The target is a CHASE domain-containing protein from Lactobacillus delbrueckii.

Target sequence: MTDPIRGPLCRYGISHQVTVTQGPIALKQGGKGLVMRTPIFIKKKGKKQFWGFAVVVMKIPQTVSSTAANLKSAGYSYELEKQVSPLNTSYKQVMQNGGLHEPITYSFTTADNSKWLLKLAPAKGWRYKKSNWFMGYIVIIDFKPTKRPIADCLADMEKYVFPEVNKD

Starting minibinder sequence: ETYYLKFYYDEDEDKIVAVAYDENGNEAISSSFPPDMDPGSIYVVELETDDSTLTVYFERYID

Modelled complex:
């Protein structure tokens, strides 16, 4: 039987026919994780019917730690946060490294429809006065999705957790 | 080494399919099974890629 918290999320995923990733949450086996549930629909006698879920459990920070290593080696302190679920819009920390002084914030959505915030600051501080867009422009240029480290991190997350739900 | 997952129902074969694609869109590994499972039962699929194994739990709905 579905508990009160999981039940509403499952119904949300079924009614919207989308993947729902819950987390960060505590795992029964210990540690923290993300639980991705993709509703599966089958067809019987020409009628679409809900069958159940494909469930993936991702341990954090392990799932994202290798991707984030590029940020550390590039000299950035960072904090990665995820919106808990479509029904709990608060953000919880998935991973962090170092202290953040006047960080910039980058928001993105992964293929599982999860919403994320990445907060960045140079570990040794900003070289320029933090009051102008030029510092933001420099960081954005360094992390645009070409061959920049953060673009690779974002692409990996989108590809790694990209499920498709079979639909009519 | 980035992969993405696709889950779908193959109506012609009457099977639930899990597929992992590489970053170029090529199929790296797939698994399928018939949907005829006891309600509440779980079918476990392990998708092995070059550098990791991803475990997928297919849970049949209980009314």
């Amino acid at each position: 039987m579905t508990d009160p918290i999981r039940g509403p999320l499952c119904r949300y995923g079924i009614s919207h026919q989308v993947t729902v990733t819950q987390g960060p949450i505590a795992l029964k086996q210990g540690g923290k994780g993300l639980v991705m549930r993709t509703p599966i629909f089958i067809k019987k006698k020409g009628k679409k019917q809900f069958w159940g879920f494909a469930v993936v459990v991702m341990k954090i920070p392990q799932t994202v730690s290798s991707t984030a290593a590029n940020l550390k080696s590039a000299g950035y302190s960072y904090e990665l946060e995820k919106q808990v679920s479509p029904l709990n819009t608060s953000y919880k920390q998935v991973m962090q490294n170092g202290g953040l002084h006047e960080p910039i914030t980058y928001s993105f959505t992964t293929a599982d429809n999860s919403k994320w915030l990445l907060k960045l600051a140079p570990a040794k501080g900003w070289r320029y006065k933090k009051s102008n867009w030029f510092m933001g422009y420099i960081v954005i240029i360094d992390f645009k999705p070409t061959k920049r480290p953060i673009a690779d991190c974002l692409a990996d997350m989108e590809k790694y957790v990209f499920p498709e739900v079979n639909k009519d | 080494e980035t992969y993405y997952l696709k889950f779908y129902y193959d109506e012609d074969e009457d099977k639930i399919v899990a597929v992992a694609y590489d970053e170029n869109g090529n199929e790296a590994i797939s698994s399928s099974f018939p949907p005829d499972m006891d309600p509440g039962s779980i079918y476990v699929v392990e998708l092995e890629t070059d550098d990791s194994t991803l475990t997928v739990y297919f849970e049949r709905y209980i009314d």

Every structure and every effect on binding described here is a computed prediction, not a measurement.

## Candidate 1

Q: Does R60L help or hurt the starting design, which serves as the reference until a candidate beats it?

A: It hurts predicted binding badly. Arg60, on the binder's fifth strand, lies against the target's Trp51. Leucine still touches that ring, but the binder shifts and its Val56 loses the target's Ala54. A short, branched, uncharged side chain seems a poor stand-in for arginine here.

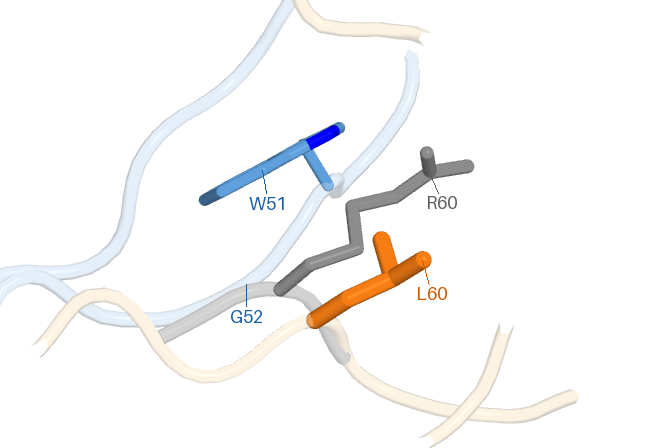
R60L beside the target's Trp51 and Gly52, with the old side chain gray, the new one orange and target residues blue. Here and below, any dashes link polar atoms that lie close in one sampled model; a bond that most other predictions lack is treated as absent in the text.

## Candidate 2

Q: Suppose V56F were introduced into the binder. What would happen to its binding?

A: It is predicted to weaken sharply. The binder's Val56, also on the fifth strand, nestles against the target's Ala54 and Val56. Phenylalanine keeps only the valine contact, suggesting that a ring is too bulky for this spot. A salt bridge gained between binder Glu11 and target Lys43 does not compensate.

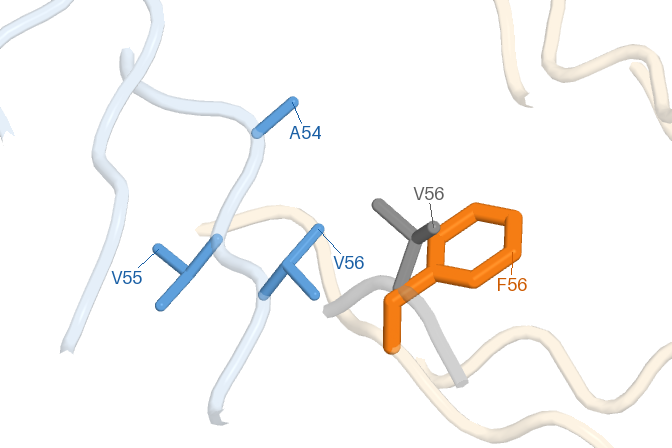
V56F with the target's Ala54, Val55 and Val56.

## Candidate 3

Q: Would you expect Y9L to help this binder engage the target?

A: No, it should greatly hinder engagement. Tyr9, on the binder's first strand, covers the target's Ile42 and Lys43, whereas leucine reaches only Ile42. The binder moves, and its Phe7, Ile16 and Pro35 each lose a contact. A broad aromatic face may be needed to span both target side chains.

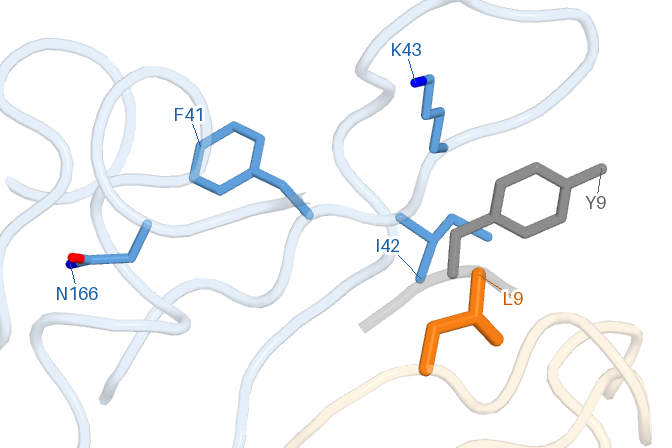
Y9L with the target's Phe41, Ile42, Lys43 and Asn166.

## Candidate 4

Q: Up, down or flat: how does R60Y affect binding?

A: Down, in the prediction. Tyrosine meets the target's Trp51 as arginine does, but binder Val56 again loses target Ala54. The setback is smaller than with leucine. Both substitutions remove a positive charge, which hints that nonpolar contact alone is not enough at position 60.

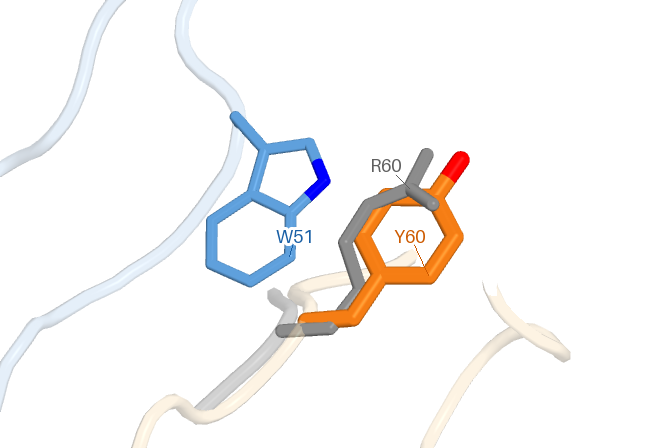
R60Y next to the target's Trp51.

## Candidate 5

Q: Could you tell me whether R60K improves the binder's affinity for the target?

A: Yes, predicted affinity improves, and this candidate becomes the reference. Lysine keeps the contact with the target's Trp51. Elsewhere, binder Thr2 and Tyr4 gain contacts with target Tyr160 and Glu164, and binder Glu11 forms a salt bridge with target Lys43.

Lysine and arginine both offer a flexible chain and a positive charge, which can sit favourably against a tryptophan ring. That may be why both outdo leucine and tyrosine, though the local contact does not explain lysine's advantage.

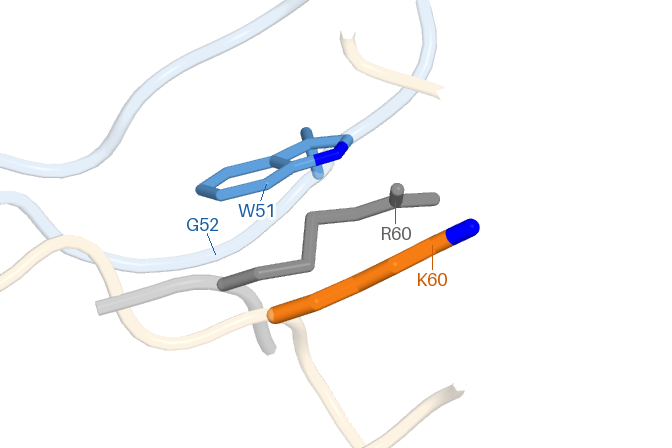
R60K with the target's Trp51 and Gly52.

## Candidate 6

Q: What's the verdict on E59K?

A: Unfavourable, with weaker predicted binding. Binder position 59, on the fifth strand, keeps its backbone hydrogen bond to the target's Phe53, and lysine adds a salt bridge to target Asp3 and contact with target Ile5. However, binder Lys6 loses its salt bridge to target Asp168, while binder Phe7 and Pro35 lose target Thr38 and Trp51. Those losses may outweigh the gains, so Glu59 stays.

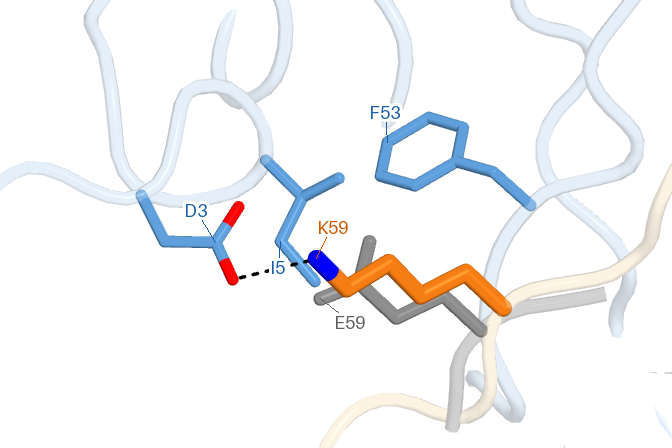
E59K with the target's Asp3, Ile5 and Phe53.

## Candidate 7

Q: Do Y4H, K6R and Y9W together help or hurt?

A: They help predicted binding, and all three join Lys60 in the new reference. All lie on the binder's first strand. His4 only grazes the target's Glu164, which tyrosine rested against. Arg6 also just brushes Glu164, giving up lysine's contact with target Asn166 and salt bridge to Asp168. Binder Tyr8 now meets Asn166.

Trp9 covers the target's Ile42 and Lys43, though without tyrosine's hydrogen bond to the Lys43 backbone. This fits a preference for a broad ring there, but the gain cannot be assigned to any one substitution.

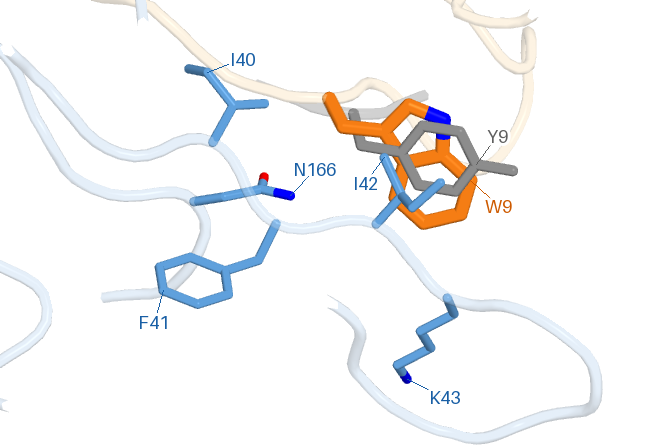
Y9W with the target's Ile40, Phe41, Ile42, Lys43 and Asn166.

## Candidate 8

Q: Suppose T2K were introduced. What would happen to binding?

A: Probably little change, according to the prediction, so Thr2 stays. This threonine, at the binder's N-terminal end, hardly reaches the target's Lys159 and Tyr160. Lysine instead forms a salt bridge with target Asp156. An ion pair on a loose end may gain little over contact with water.

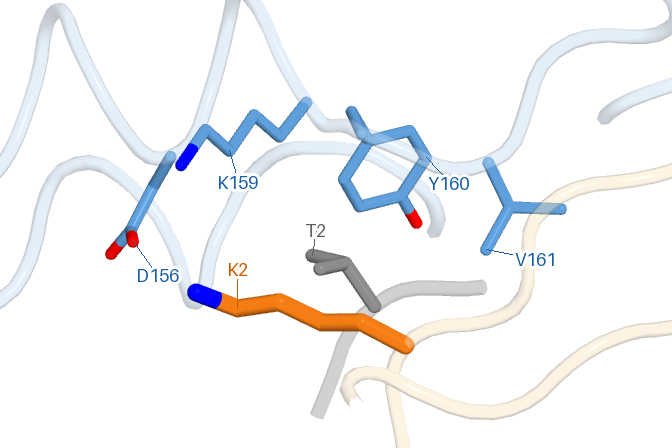
T2K with the target's Asp156, Lys159, Tyr160 and Val161.

## Candidate 9

Q: Would you expect M37Y to help the binder engage the target?

A: No, it should hinder engagement. Met37 reaches from a binder loop to the target's Trp51, but tyrosine finds no lasting contact. The binder shifts, and its Pro35 loses Trp51 too, although new contacts form along the fifth strand. A rigid ring may not fit where an aliphatic chain can.

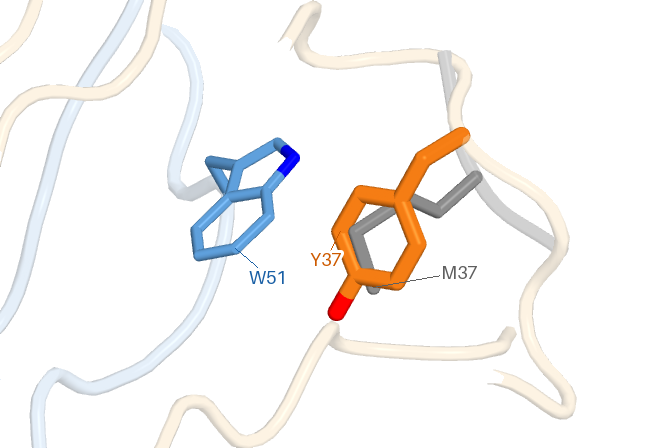
M37Y near the target's Trp51.

## Candidate 10

Q: Up, down or flat: what does H4Y do to binding?

A: Flat, as modelled, and His4 is kept. Restoring the binder's original tyrosine trades a glancing touch on the target's Glu164 for packing against Lys159. The earlier gain from Y4H, K6R and Y9W therefore probably owes little to the histidine.

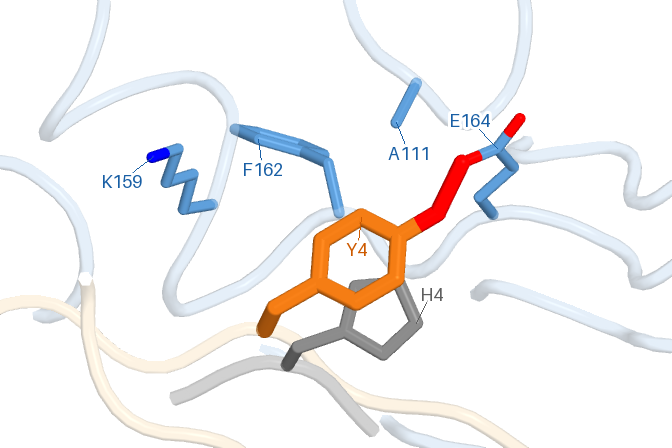
H4Y with the target's Lys159, Phe162 and Glu164.

## Candidate 11

Q: Could you tell me whether Y8H, P35V and V56R together improve affinity?

A: No, predicted affinity drops steeply. On the binder's first strand, His8 keeps tyrosine's contact with the target's Asn166. In the loop, Val35 keeps proline's packing and backbone hydrogen bond with target Trp51, and adds Ile42. Arg56 still touches the target's Val56 but loses Ala54, as phenylalanine did. A large charged side chain on that nonpolar patch is a plausible cause, though this candidate does not isolate it.

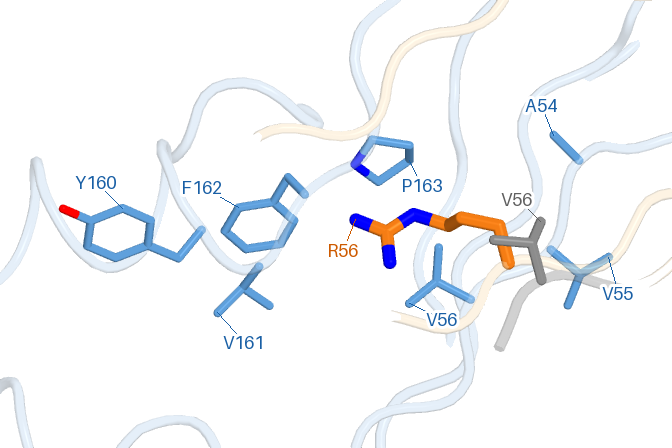
V56R with the target's Ala54 to Val56 and Tyr160 to Pro163.

## Candidate 12

Q: What's the verdict on H4F, L5G and E11I together?

A: Unfavourable: binding is predicted to weaken. The binder's Phe4 gains packing on the target's Lys159 and Phe162, while loop position 11 remains only marginally in touch with target Lys43. Gly5 makes a backbone hydrogen bond to target Glu164 but gives up leucine's contact with Val161, and binder Phe7 loses target Thr38. Glycine tends to destabilise strands, so L5G is a suspect, but an unproven one.

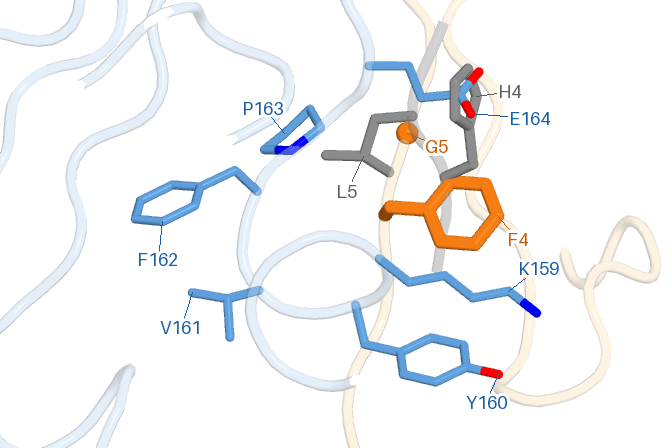
H4F and L5G with the target's Lys159 to Glu164.

## Candidate 13

Q: Does I16V help or hurt?

A: Neither, in the prediction, and the reference is unchanged. Ile16, on the binder's second strand, touches the target's Ile40 and Trp51. Valine, one carbon smaller, keeps only Ile40. The lost contact may matter little because several other binder side chains still surround Trp51.

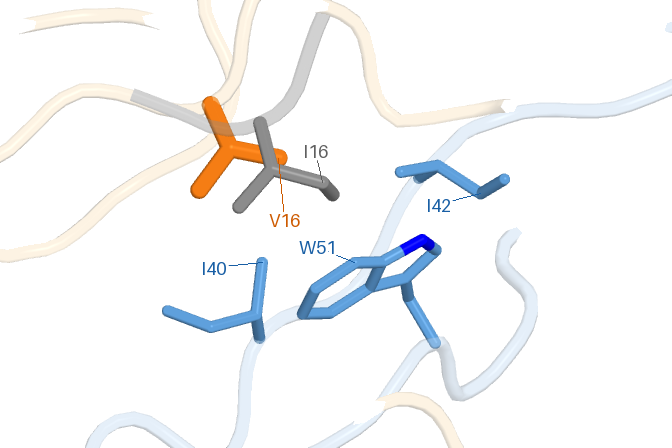
I16V with the target's Ile40, Ile42 and Trp51.

## Candidate 14

Q: Suppose F7Y, F33S and K60W were introduced together. What would happen to binding?

A: It is expected to weaken drastically, and no reliable bound arrangement emerges. In the reference, binder Phe7 sits among the target's Met36, Thr38, Ala54, Val56 and Pro163, while binder Phe33, on the third strand, and Lys60 both touch target Trp51. Tyrosine would bring a hydroxyl into a largely nonpolar site, serine removes a ring, and tryptophan replaces a charge with bulk. Any of these could be responsible.

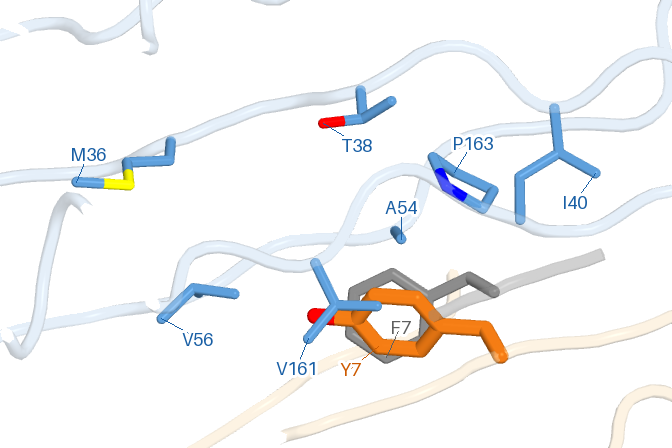
F7Y with the target's Met36, Thr38, Ala54, Val56 and Pro163.

## Candidate 15

Q: Would you expect H4F, M37L and Y61F together to help engagement?

A: No, predicted engagement seems unaffected, and none is adopted. The binder's Phe4 rests on the target's Glu164, and Leu37 preserves methionine's contact with target Trp51, which tyrosine could not. Near the binder's C-terminus, Phe61 loses target Ile5 but keeps Phe50 and the backbone hydrogen bond to Trp51. The set is probably tolerated because these main contacts survive.

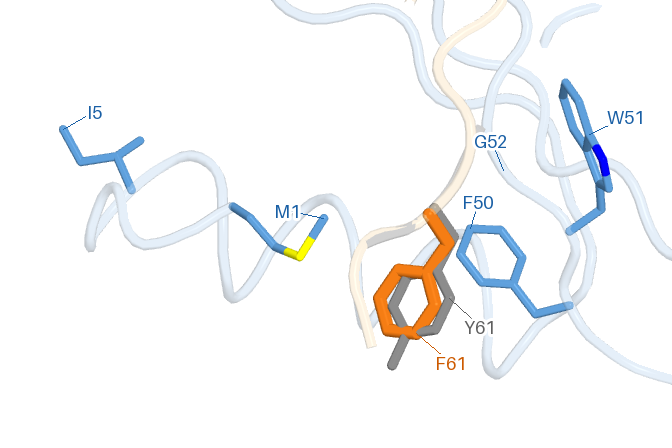
Y61F with the target's Ile5, Phe50 and Trp51.

## Candidate 16

Q: Up, down or flat: how do L5F, E11Q and F58G together affect binding?

A: Far down in the prediction, with no trustworthy placement of the binder. In the reference, binder Leu5 contacts the target's Val161, Glu11 only skims Lys43, and Phe58 lies against Trp51 and Ala54. F58G strips a large nonpolar side chain from the middle of the pairing fifth strand. It is the likeliest cause, although crowding by Phe5 or an effect of Gln11 cannot be excluded.

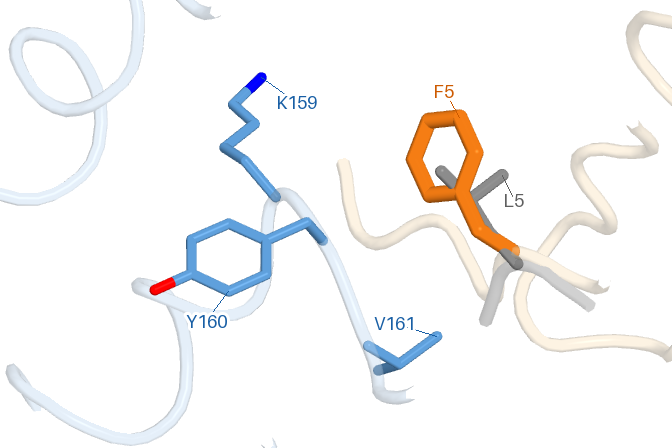
L5F with the target's Lys159, Tyr160 and Val161.

## Candidate 17

Q: Could you tell me whether Y61M improves affinity?

A: No, predicted affinity is steady, and the binder keeps Tyr61. Methionine holds on to the target's Phe50 and the backbone hydrogen bond to Trp51, exchanging contact with Ile5 for packing on Trp51. This position apparently needs no ring, at least when a sizeable nonpolar chain takes its place.

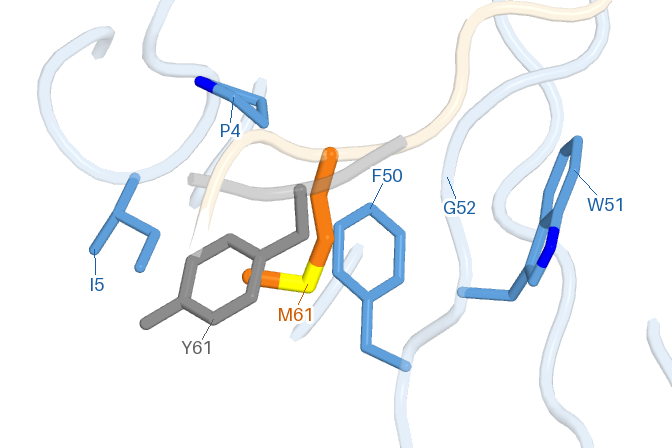
Y61M with the target's Ile5, Phe50 and Trp51.

## Candidate 18

Q: What's the verdict on I62E?

A: Neutral, with predicted binding about the same, so it is not carried forward. Ile62, in the binder's tail, scarcely reaches the target's Ile5, and glutamate makes no persistent contact. The position seems too peripheral for the added charge to matter.

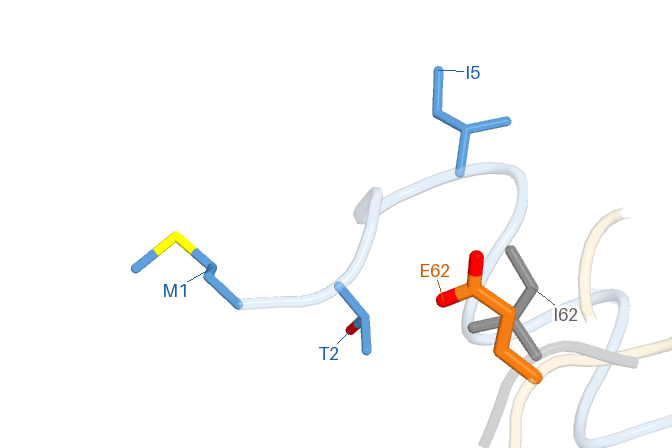
I62E with the target's Met1, Thr2 and Ile5.

## Candidate 19

Q: Does H4N help or hurt?

A: Neither, as computed, and the reference stands. Asparagine sits against the target's Glu164, which histidine only grazes. Binder Tyr8 loses target Asn166, as it does in candidates 15, 17 and 18, none of which shows a clear cost. With histidine, tyrosine and asparagine performing alike, binder position 4 appears permissive.

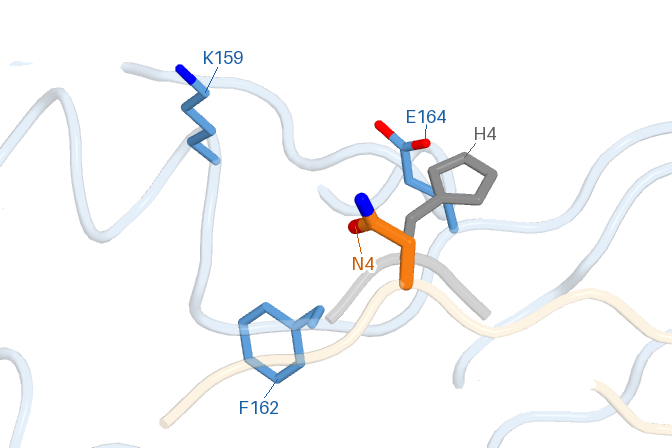
H4N with the target's Lys159, Phe162 and Glu164.

## The best design and what the target favours

The best design is candidate 7, which carries Y4H, K6R, Y9W and R60K. It is predicted to bind better than the starting design, and its interface is modelled with confidence.

Final sequence: ETYHLRFYWDEDEDKIVAVAYDENGNEAISSSFPPDMDPGSIYVVELETDDSTLTVYFEKYID

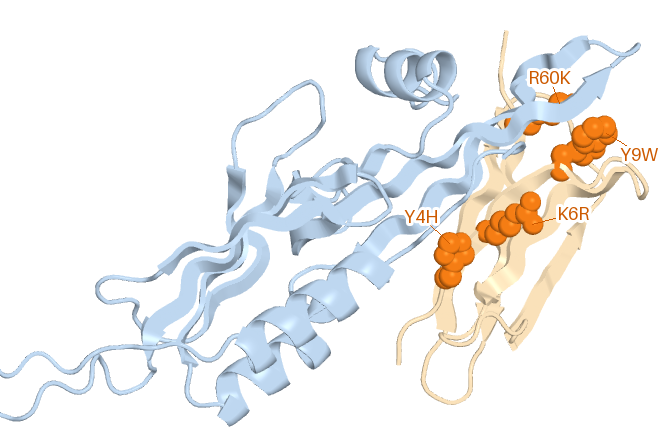
The whole final complex, with the target pale blue, the binder pale orange and side chains that differ from the start as orange spheres.

The predictions favour a binder that pairs edge to edge with a target strand, with backbone hydrogen bonds from binder residues 57, 59 and 61 to the target's Val55, Phe53 and Trp51. Trp51 is also the hub for side chains, surrounded by binder Ile16, Phe33, Pro35, Met37, Phe58 and Lys60. Lysine does best at position 60, followed by arginine. Position 37 appears to suit an aliphatic chain, and position 16 accepts valine as well as isoleucine.

Along the rest of the interface, the predictions favour a compact valine at binder position 56 against the target's Ala54 and Val56, and a broad aromatic at position 9 across Ile42 and Lys43. Position 61 takes an aromatic or methionine against target Phe50. The binder's Leu5, Phe7, Phe33 and Phe58 look worth keeping, though they are changed only in combinations. Binder positions 2, 4 and 62 leave room for variation.

The predictions disfavour bulk at binder position 56, leucine at 9, tyrosine at 37 and uncharged replacements at 60. Lysines that add salt bridges at the margins bring no predicted benefit at position 2 and a loss at 59, so preserving the strand pairing and the close nonpolar fit appears to matter more than adding contacts.